Scientist: The target is basic phospholipase A2 3 from Bungarus caeruleus: NLQQFKNMIQCAGTRTWTAYINYGCYCGKGGSGTPVDKLDRCCYTHDHCYNQADSIPGCNPNIKTYSYTCTQPNITCTRTADACAKFLCDCDRTAAICFASAPYNINNIMISASNSCQ

The starting design is a 66-residue minibinder: MKRVEIEYKNIAKAIIDKIAKDEYRFRVYLRINGKWKLQIDVTINEKEAKEQLELHKEYVKEKEKQ

Predicted structure:
């Protein structure tokens, strides 16, 4: 669920989840255009990963609770037969690791409404 | 209740309001077609508020170099 993703972000990296809610074209509310840097590409991939969850009945990324552990900075998704839980946990884990490895460019916050994302 | 506002020209602004112990309202506005449009409106804790304050201060400093 959304709270679990926020916790993963803070497990894998040093910034809080709030650093990633208004960055680039894709970090935060879904957007448009070409991702502006590596971090934005992480968000683009994560957005599309969630879109793929639409093919699984009742698989709502904001609400569905999966099982995982954090041994900072490592995230482990618990083995499960629940296809939705497995898929969403993998989406979120991949994004959290991606965020932690990407440079953070202060010039790319608050740009989602700009020409850069068209 | 203490309010902090950080604005870059007439382009972008962030507002952080303390609403209770360890509870802050964080809002971000962008100027679109001559009007302030709310982009973010979330409740955050003190650690998150301090991080956002520092990020937006850094944003303004970086934009002023350009």
């Amino acid at each position: 669920n959304l709270q679990q993703f926020k916790n993963m972000i803070q497990c894998a990296g040093t910034r809080t989840w709030t650093a990633y809610i208004n960055y680039g074209c894709y970090c935060g509310k879904g957007g448009s255009g070409t991702p502006v840097d590596k971090l934005d590409r992480c968000c683009y991939t994560h957005d599309h990963c969630y879109n793929q969850a639409d093919s699984i009945p009742g698989c709502n990324p904001n609400i569905k609770t999966y099982s995982y552990t954090c041994t900072q900075p490592n995230i482990t998704c618990t083995r499960t037969a629940d296809a939705c839980a497995k898929f969403l946990c993998d989406c979120d884990r991949t994004a959290a690791i991606c965020f932690a490895s990407a440079p953070y460019n202060i010039n790319n916050i608050m740009i989602s409404a700009s020409n850069s994302c068209q | 209740m203490k309010r902090v506002e950080i604005e870059y020209k007439n382009i972008a602004k962030a507002i952080i309001d303390k609403i209770a112990k360890d509870e802050y309202r964080f809002r971000v506005y962008l100027r679109i077609n001559g009007k302030w449009k709310l982009q973010i409106d979330v409740t955050i804790n003190e650690k998150e508020a301090k991080e956002q304050l520092e990020l937006h201060k850094e944003y303004v400093k970086e934009k002023e170099k350009q």

How does it sit?

Colleague: Its helix lies along the target's Thr16, Trp17 and Thr18 and continues to Ile106 and Asn107. Its strands cover the target's Trp17, Ile21 and Met110. Every structure and outcome here reflects a model's prediction, not a laboratory measurement.

Scientist: What comes of changing the binder's Lys47 to Tyr and Ala49 to Tyr, both in the helix?

Colleague: Predicted affinity is higher, and both carry forward. Tyr47 rests against target Thr16, as lysine does, while position 49 has no lasting contact either way. Elsewhere, binder Tyr8 gains the target's Ile109 and Met110, though some other strand contacts disappear. Neither replacement can take sole credit.

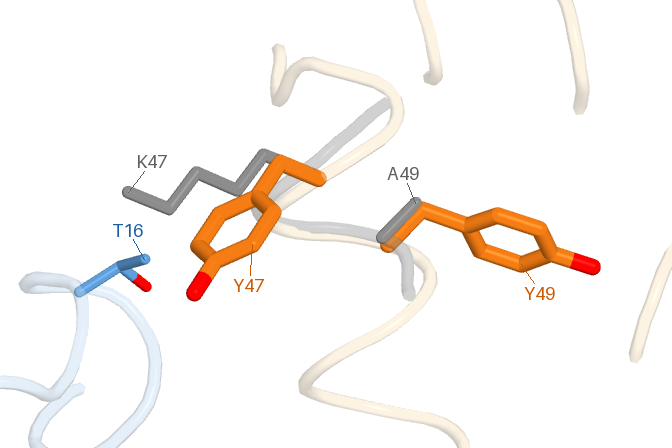
Lys47 to Tyr and Ala49 to Tyr with target Thr16; old side chains are gray, new ones orange and target residues blue. The close-ups each come from a single predicted structure, whose polar contacts are dashed; a bond that most other predictions lack is treated as absent in the text.

Scientist: Building on that, what about Ile11 to Tyr and Leu55 to Val?

Colleague: The modelled interface deteriorates, so both are dropped. Tyr11, on the second strand, reaches target Ser114. In the helix, however, Leu55 nestles among the target's Ala19, Tyr104, Ile106 and Ile109, whereas valine only grazes the isoleucines. It is probably too short for this hydrophobic patch.

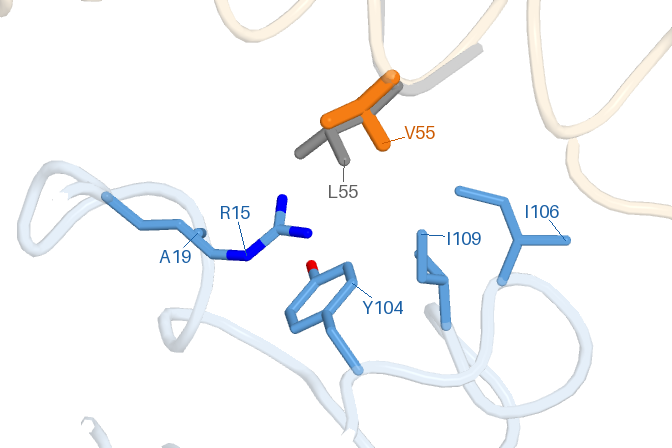
Leu55 to Val among target Ala19, Tyr104, Ile106 and Ile109.

Scientist: And Leu30 to Phe, Arg31 to Tyr, Gln52 to Trp and Glu62 to Leu?

Colleague: That candidate scores far below the best design so far. Beforehand, Gln52 and Glu62 hydrogen-bond to target Thr18 and Asn107, respectively. Losing those polar partners may matter, but the new binder cannot be placed reliably, so the cause is uncertain.

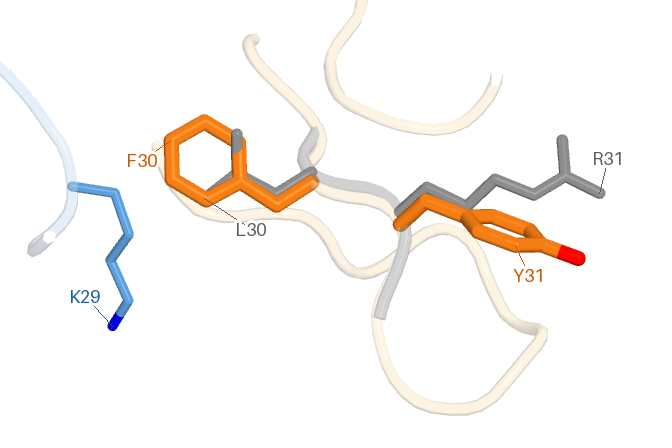
Leu30 to Phe and Arg31 to Tyr with target Lys29, the old binder overlaid on the new pose.

Scientist: What does Ile11 to Leu do alone?

Colleague: It is predicted to improve binding, and it stays. Isoleucine only skims the target, while leucine settles against its Ile111 and Ser114. Branching farther from the backbone may suit that loop better.

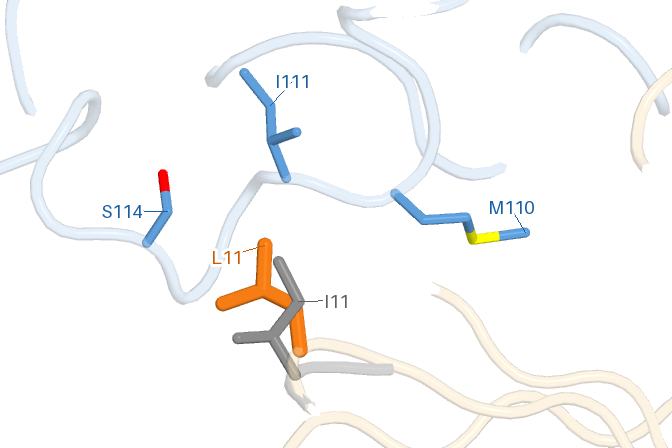
Ile11 to Leu beside target Met110, Ile111 and Ser114.

Scientist: How about Ile40 to Leu, Val42 to Asp, Glu51 to His and Gln52 to Thr?

Colleague: The modelled interface improves, making this the best design so far. On the fourth strand, Leu40 adds target Trp17 to its contact with Ile21, and Asp42 keeps Trp17 while forming a salt bridge with target Lys6. In the helix, His51 gives up glutamate's hydrogen bonds, and Thr52 still bonds to target Thr18, though not to its backbone. The new charge pair plausibly helps, but its effect is not isolated.

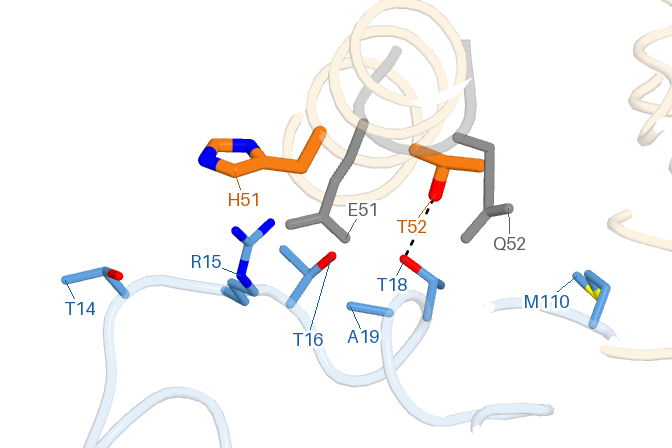
Glu51 to His and Gln52 to Thr near target Arg15, Thr16 and Thr18.

Scientist: Does Gln39 to Ser, on the fourth strand, change anything?

Colleague: Predicted affinity is about the same, so glutamine remains. Either side chain merely brushes target Lys29.

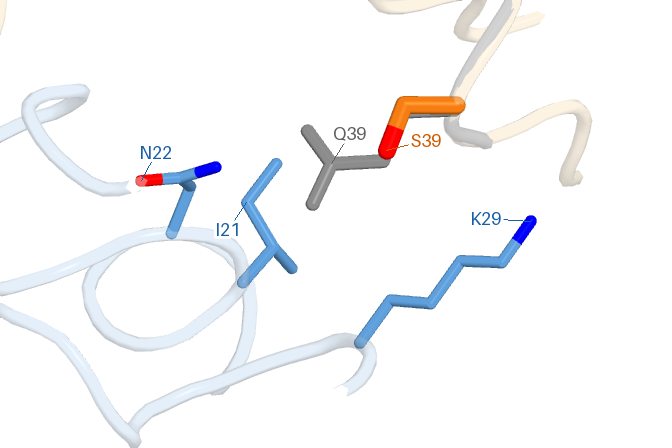
Gln39 to Ser with target Ile21, Asn22 and Lys29.

Scientist: What about Glu7 to Gln, Tyr8 to Phe, Gln39 to Thr and Tyr47 to Lys?

Colleague: Together they are predicted to impair binding and are set aside. Positions 8 and 47 keep their partners, while 7 and 39 have little to lose. The cost may be indirect: binder Val28 leaves the target's Ile21 and Met110, and binder Lys37 approaches target Lys29, another positive charge.

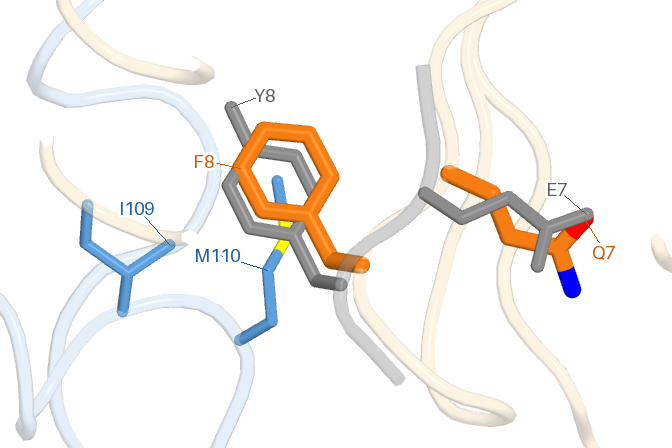
Tyr8 to Phe and Glu7 to Gln with target Ile109 and Met110.

Scientist: And Leu11 to Ser, Gln39 to Phe, Thr43 to Ile and Ile44 to Phe?

Colleague: Predicted affinity is much lower, and none is kept. Ile44 normally lies against target Trp17, where phenylalanine might be too bulky. With no trustworthy placement for this candidate, that remains a guess.

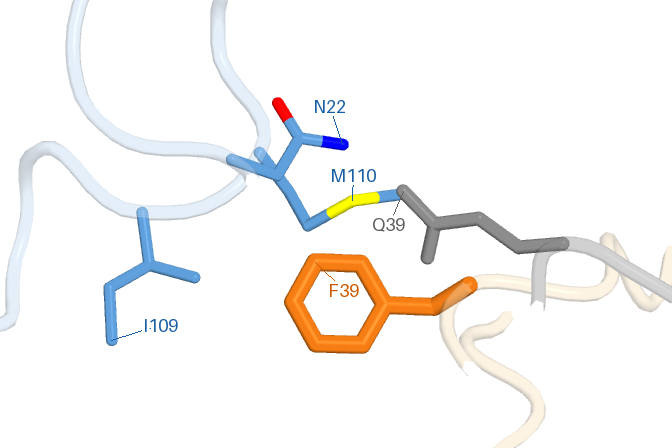
Gln39 to Phe with target Asn22, Ile109 and Met110, the old binder overlaid on the new pose.

Scientist: How do Tyr8 to Phe, Ala12 to Leu, Lys21 to Pro and Tyr29 to Phe fare?

Colleague: They score about level with the best design so far, which stands. Leu12 reaches target Asn22 as well as Met110, but Phe8 and binder Val28 lose Met110, so gains and losses may cancel. Binder positions 21 and 29 have no regular target partner.

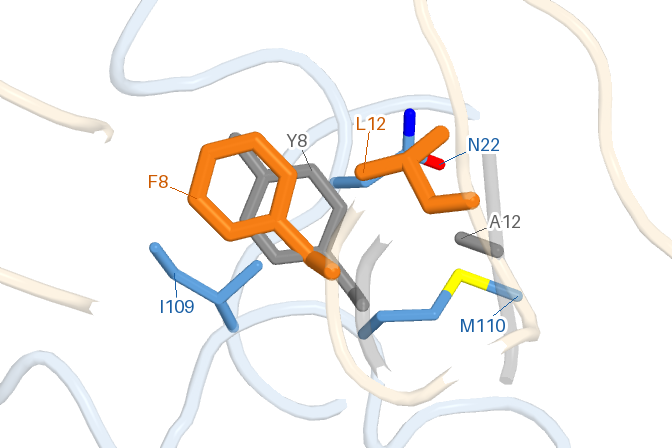
Ala12 to Leu and Tyr8 to Phe near target Asn22, Ile109 and Met110.

Scientist: What happens with Leu55 to Tyr?

Colleague: The modelled interface holds steady, and leucine stays. Tyrosine keeps target Ala19 but trades the rest of the hydrophobic patch for hydrogen bonding to target Thr16, apparently an even exchange. The salt bridge between binder Glu58 and target Arg15 also goes.

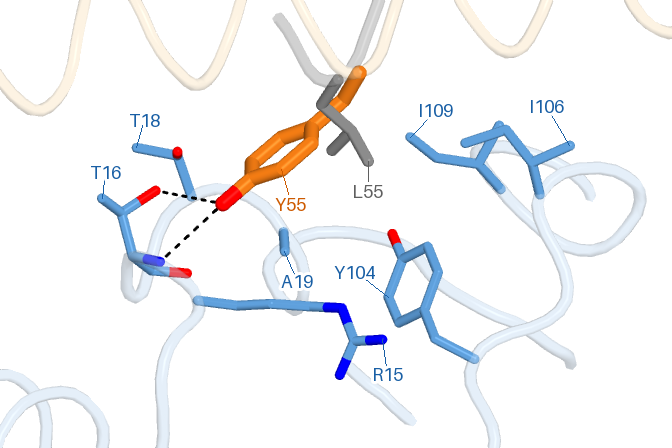
Leu55 to Tyr among target Thr16, Ala19, Tyr104, Ile106 and Ile109.

Scientist: Suppose a candidate combines Leu11 to Ile, Lys21 to Glu, Asp42 to Val and Tyr47 to Lys?

Colleague: The modelled interface deteriorates sharply, so it is discarded. Val42 still touches target Trp17 but cannot pair with Lys6. Lys47 loses target Thr16, and binder Tyr8 leaves the target's Ile109 and Met110. The missing charge pair is one suspect among several.

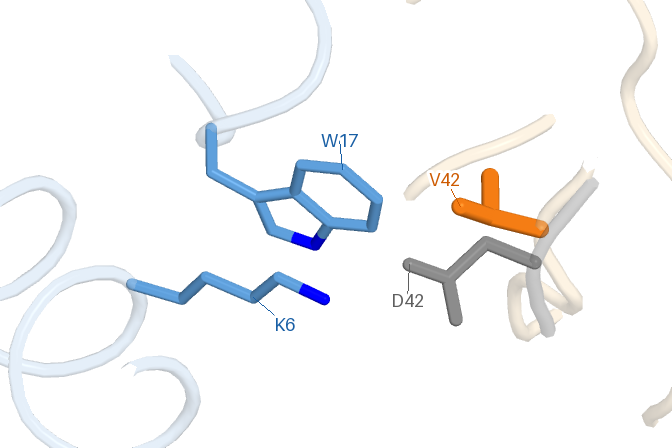
Asp42 to Val beside target Lys6 and Trp17.

Scientist: And Val28 to Met, on the third strand?

Colleague: Predicted affinity hardly moves, so valine is retained. Both meet the target's Ile21 and Met110, suggesting that the smaller hydrophobic side chain already reaches far enough.

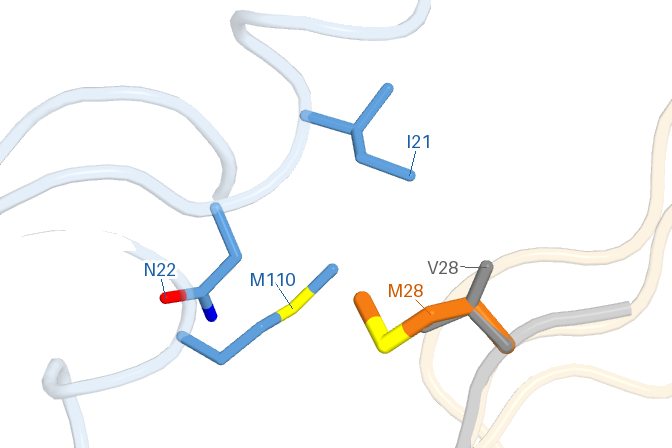
Val28 to Met near target Ile21, Asn22 and Met110.

Scientist: What of His51 to Glu?

Colleague: It scores about the same and is not adopted. Both lean on target Thr16, and glutamate does not recover its earlier hydrogen bonds. Histidine therefore seems unnecessary for the gain it accompanies.

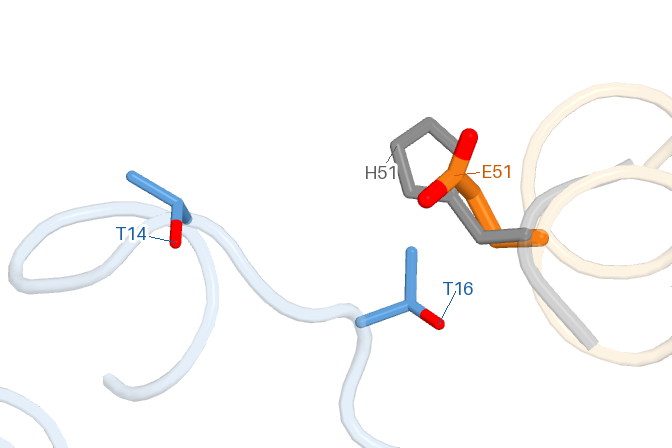
His51 to Glu beside target Thr14 and Thr16.

Scientist: How about Leu11 to Ile, Asp42 to Ile, Tyr47 to Glu and His51 to Glu?

Colleague: This set is predicted to impair binding greatly and is dropped. Glu51 now hydrogen-bonds to target Thr16, but Glu47 loses that residue, Ile42 cannot pair with target Lys6, and binder Tyr8 again comes away. Both candidates that remove Asp42 fare badly, which suggests its charge matters, although both also change positions 11 and 47.

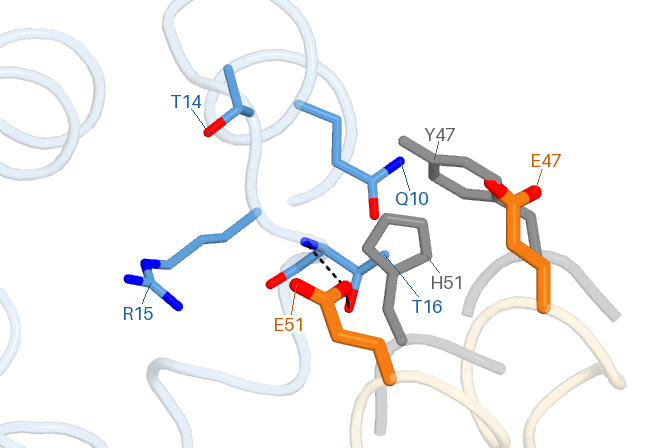
His51 to Glu and Tyr47 to Glu near target Gln10, Thr14, Arg15 and Thr16.

Scientist: What does Tyr47 to Lys do by itself?

Colleague: Predicted binding is essentially unchanged, and tyrosine stays. Lysine still meets target Thr16, so this replacement alone seems unable to explain the setbacks that include it. Binder Glu58 loses its bridge to target Arg15 without evident cost.

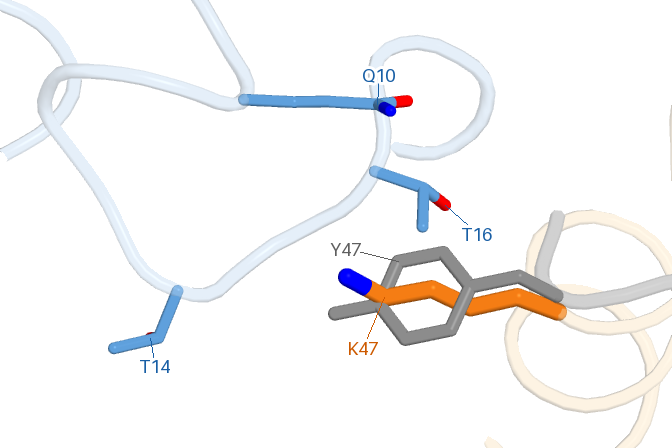
Tyr47 to Lys near target Gln10, Thr14 and Thr16.

Scientist: And Glu58 to Phe, in the helix?

Colleague: Predicted affinity is far lower, so glutamate remains. It pairs with target Arg15 and lies against Ile106, whereas phenylalanine only grazes Ile106. Other candidates lose that bridge harmlessly, so wider disruption is the likelier cause: binder Leu55 loses the target's Ile106 and Ile109, and binder Leu40 loses target Trp17.

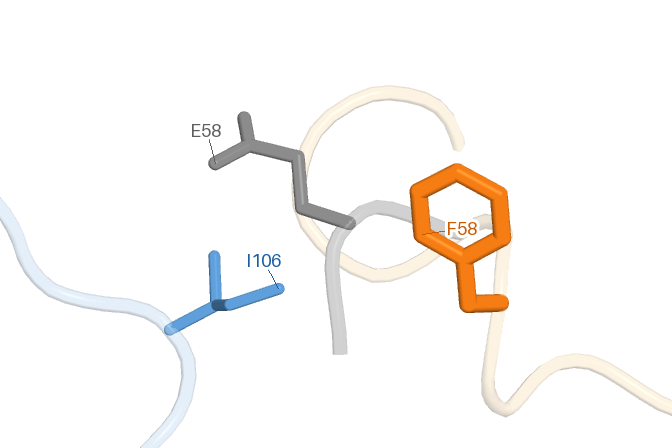
Glu58 to Phe with target Ile106, the old binder overlaid on the new pose.

Scientist: Which design is best overall?

Colleague: The one combining Ile11 to Leu, Ile40 to Leu, Val42 to Asp, Lys47 to Tyr, Ala49 to Tyr, Glu51 to His and Gln52 to Thr. It scores far above the start, with a confidently predicted interface. Its sequence is: MKRVEIEYKNLAKAIIDKIAKDEYRFRVYLRINGKWKLQLDDTINEYEYKHTLELHKEYVKEKEKQ

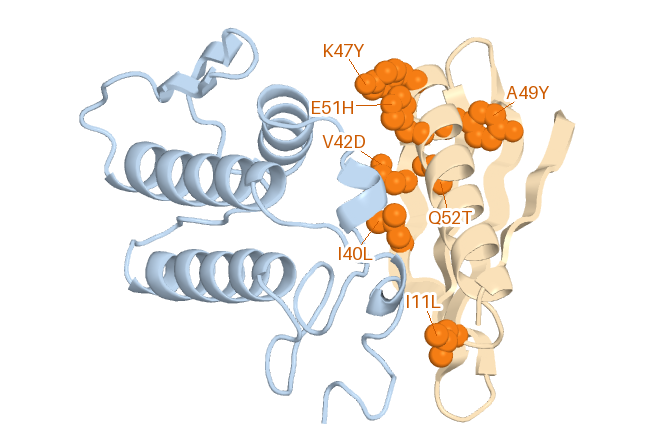
The final complex, with the target pale blue, the binder pale orange and side chains that differ from the start as orange spheres.

Scientist: So what does this target want from a binder?

Colleague: The predictions favor hydrophobic cover with polar partners around it. The binder's Leu40 and Ile44 cover target Trp17, its Phe26 and Val28 meet target Ile21, its Tyr8 and Ala12 meet target Met110, and its Leu55 and Tyr59 cover target Ile106 and Ile109. They also favor acidic side chains at 42 and 58, facing target Lys6 and Arg15, and retain hydrogen-bonding ones at 48, 52 and 62 for target Trp17, Thr18 and Asn107, respectively. Leucine is preferred to isoleucine at 11, while 28, 39, 47 and 51 each tolerate the single replacement tried.

The clearest thing to avoid is phenylalanine at 58. On the weaker evidence of combined replacements, the predictions also discourage shortening Leu55, removing the charge at 42, and putting large hydrophobic side chains at 52 and 62.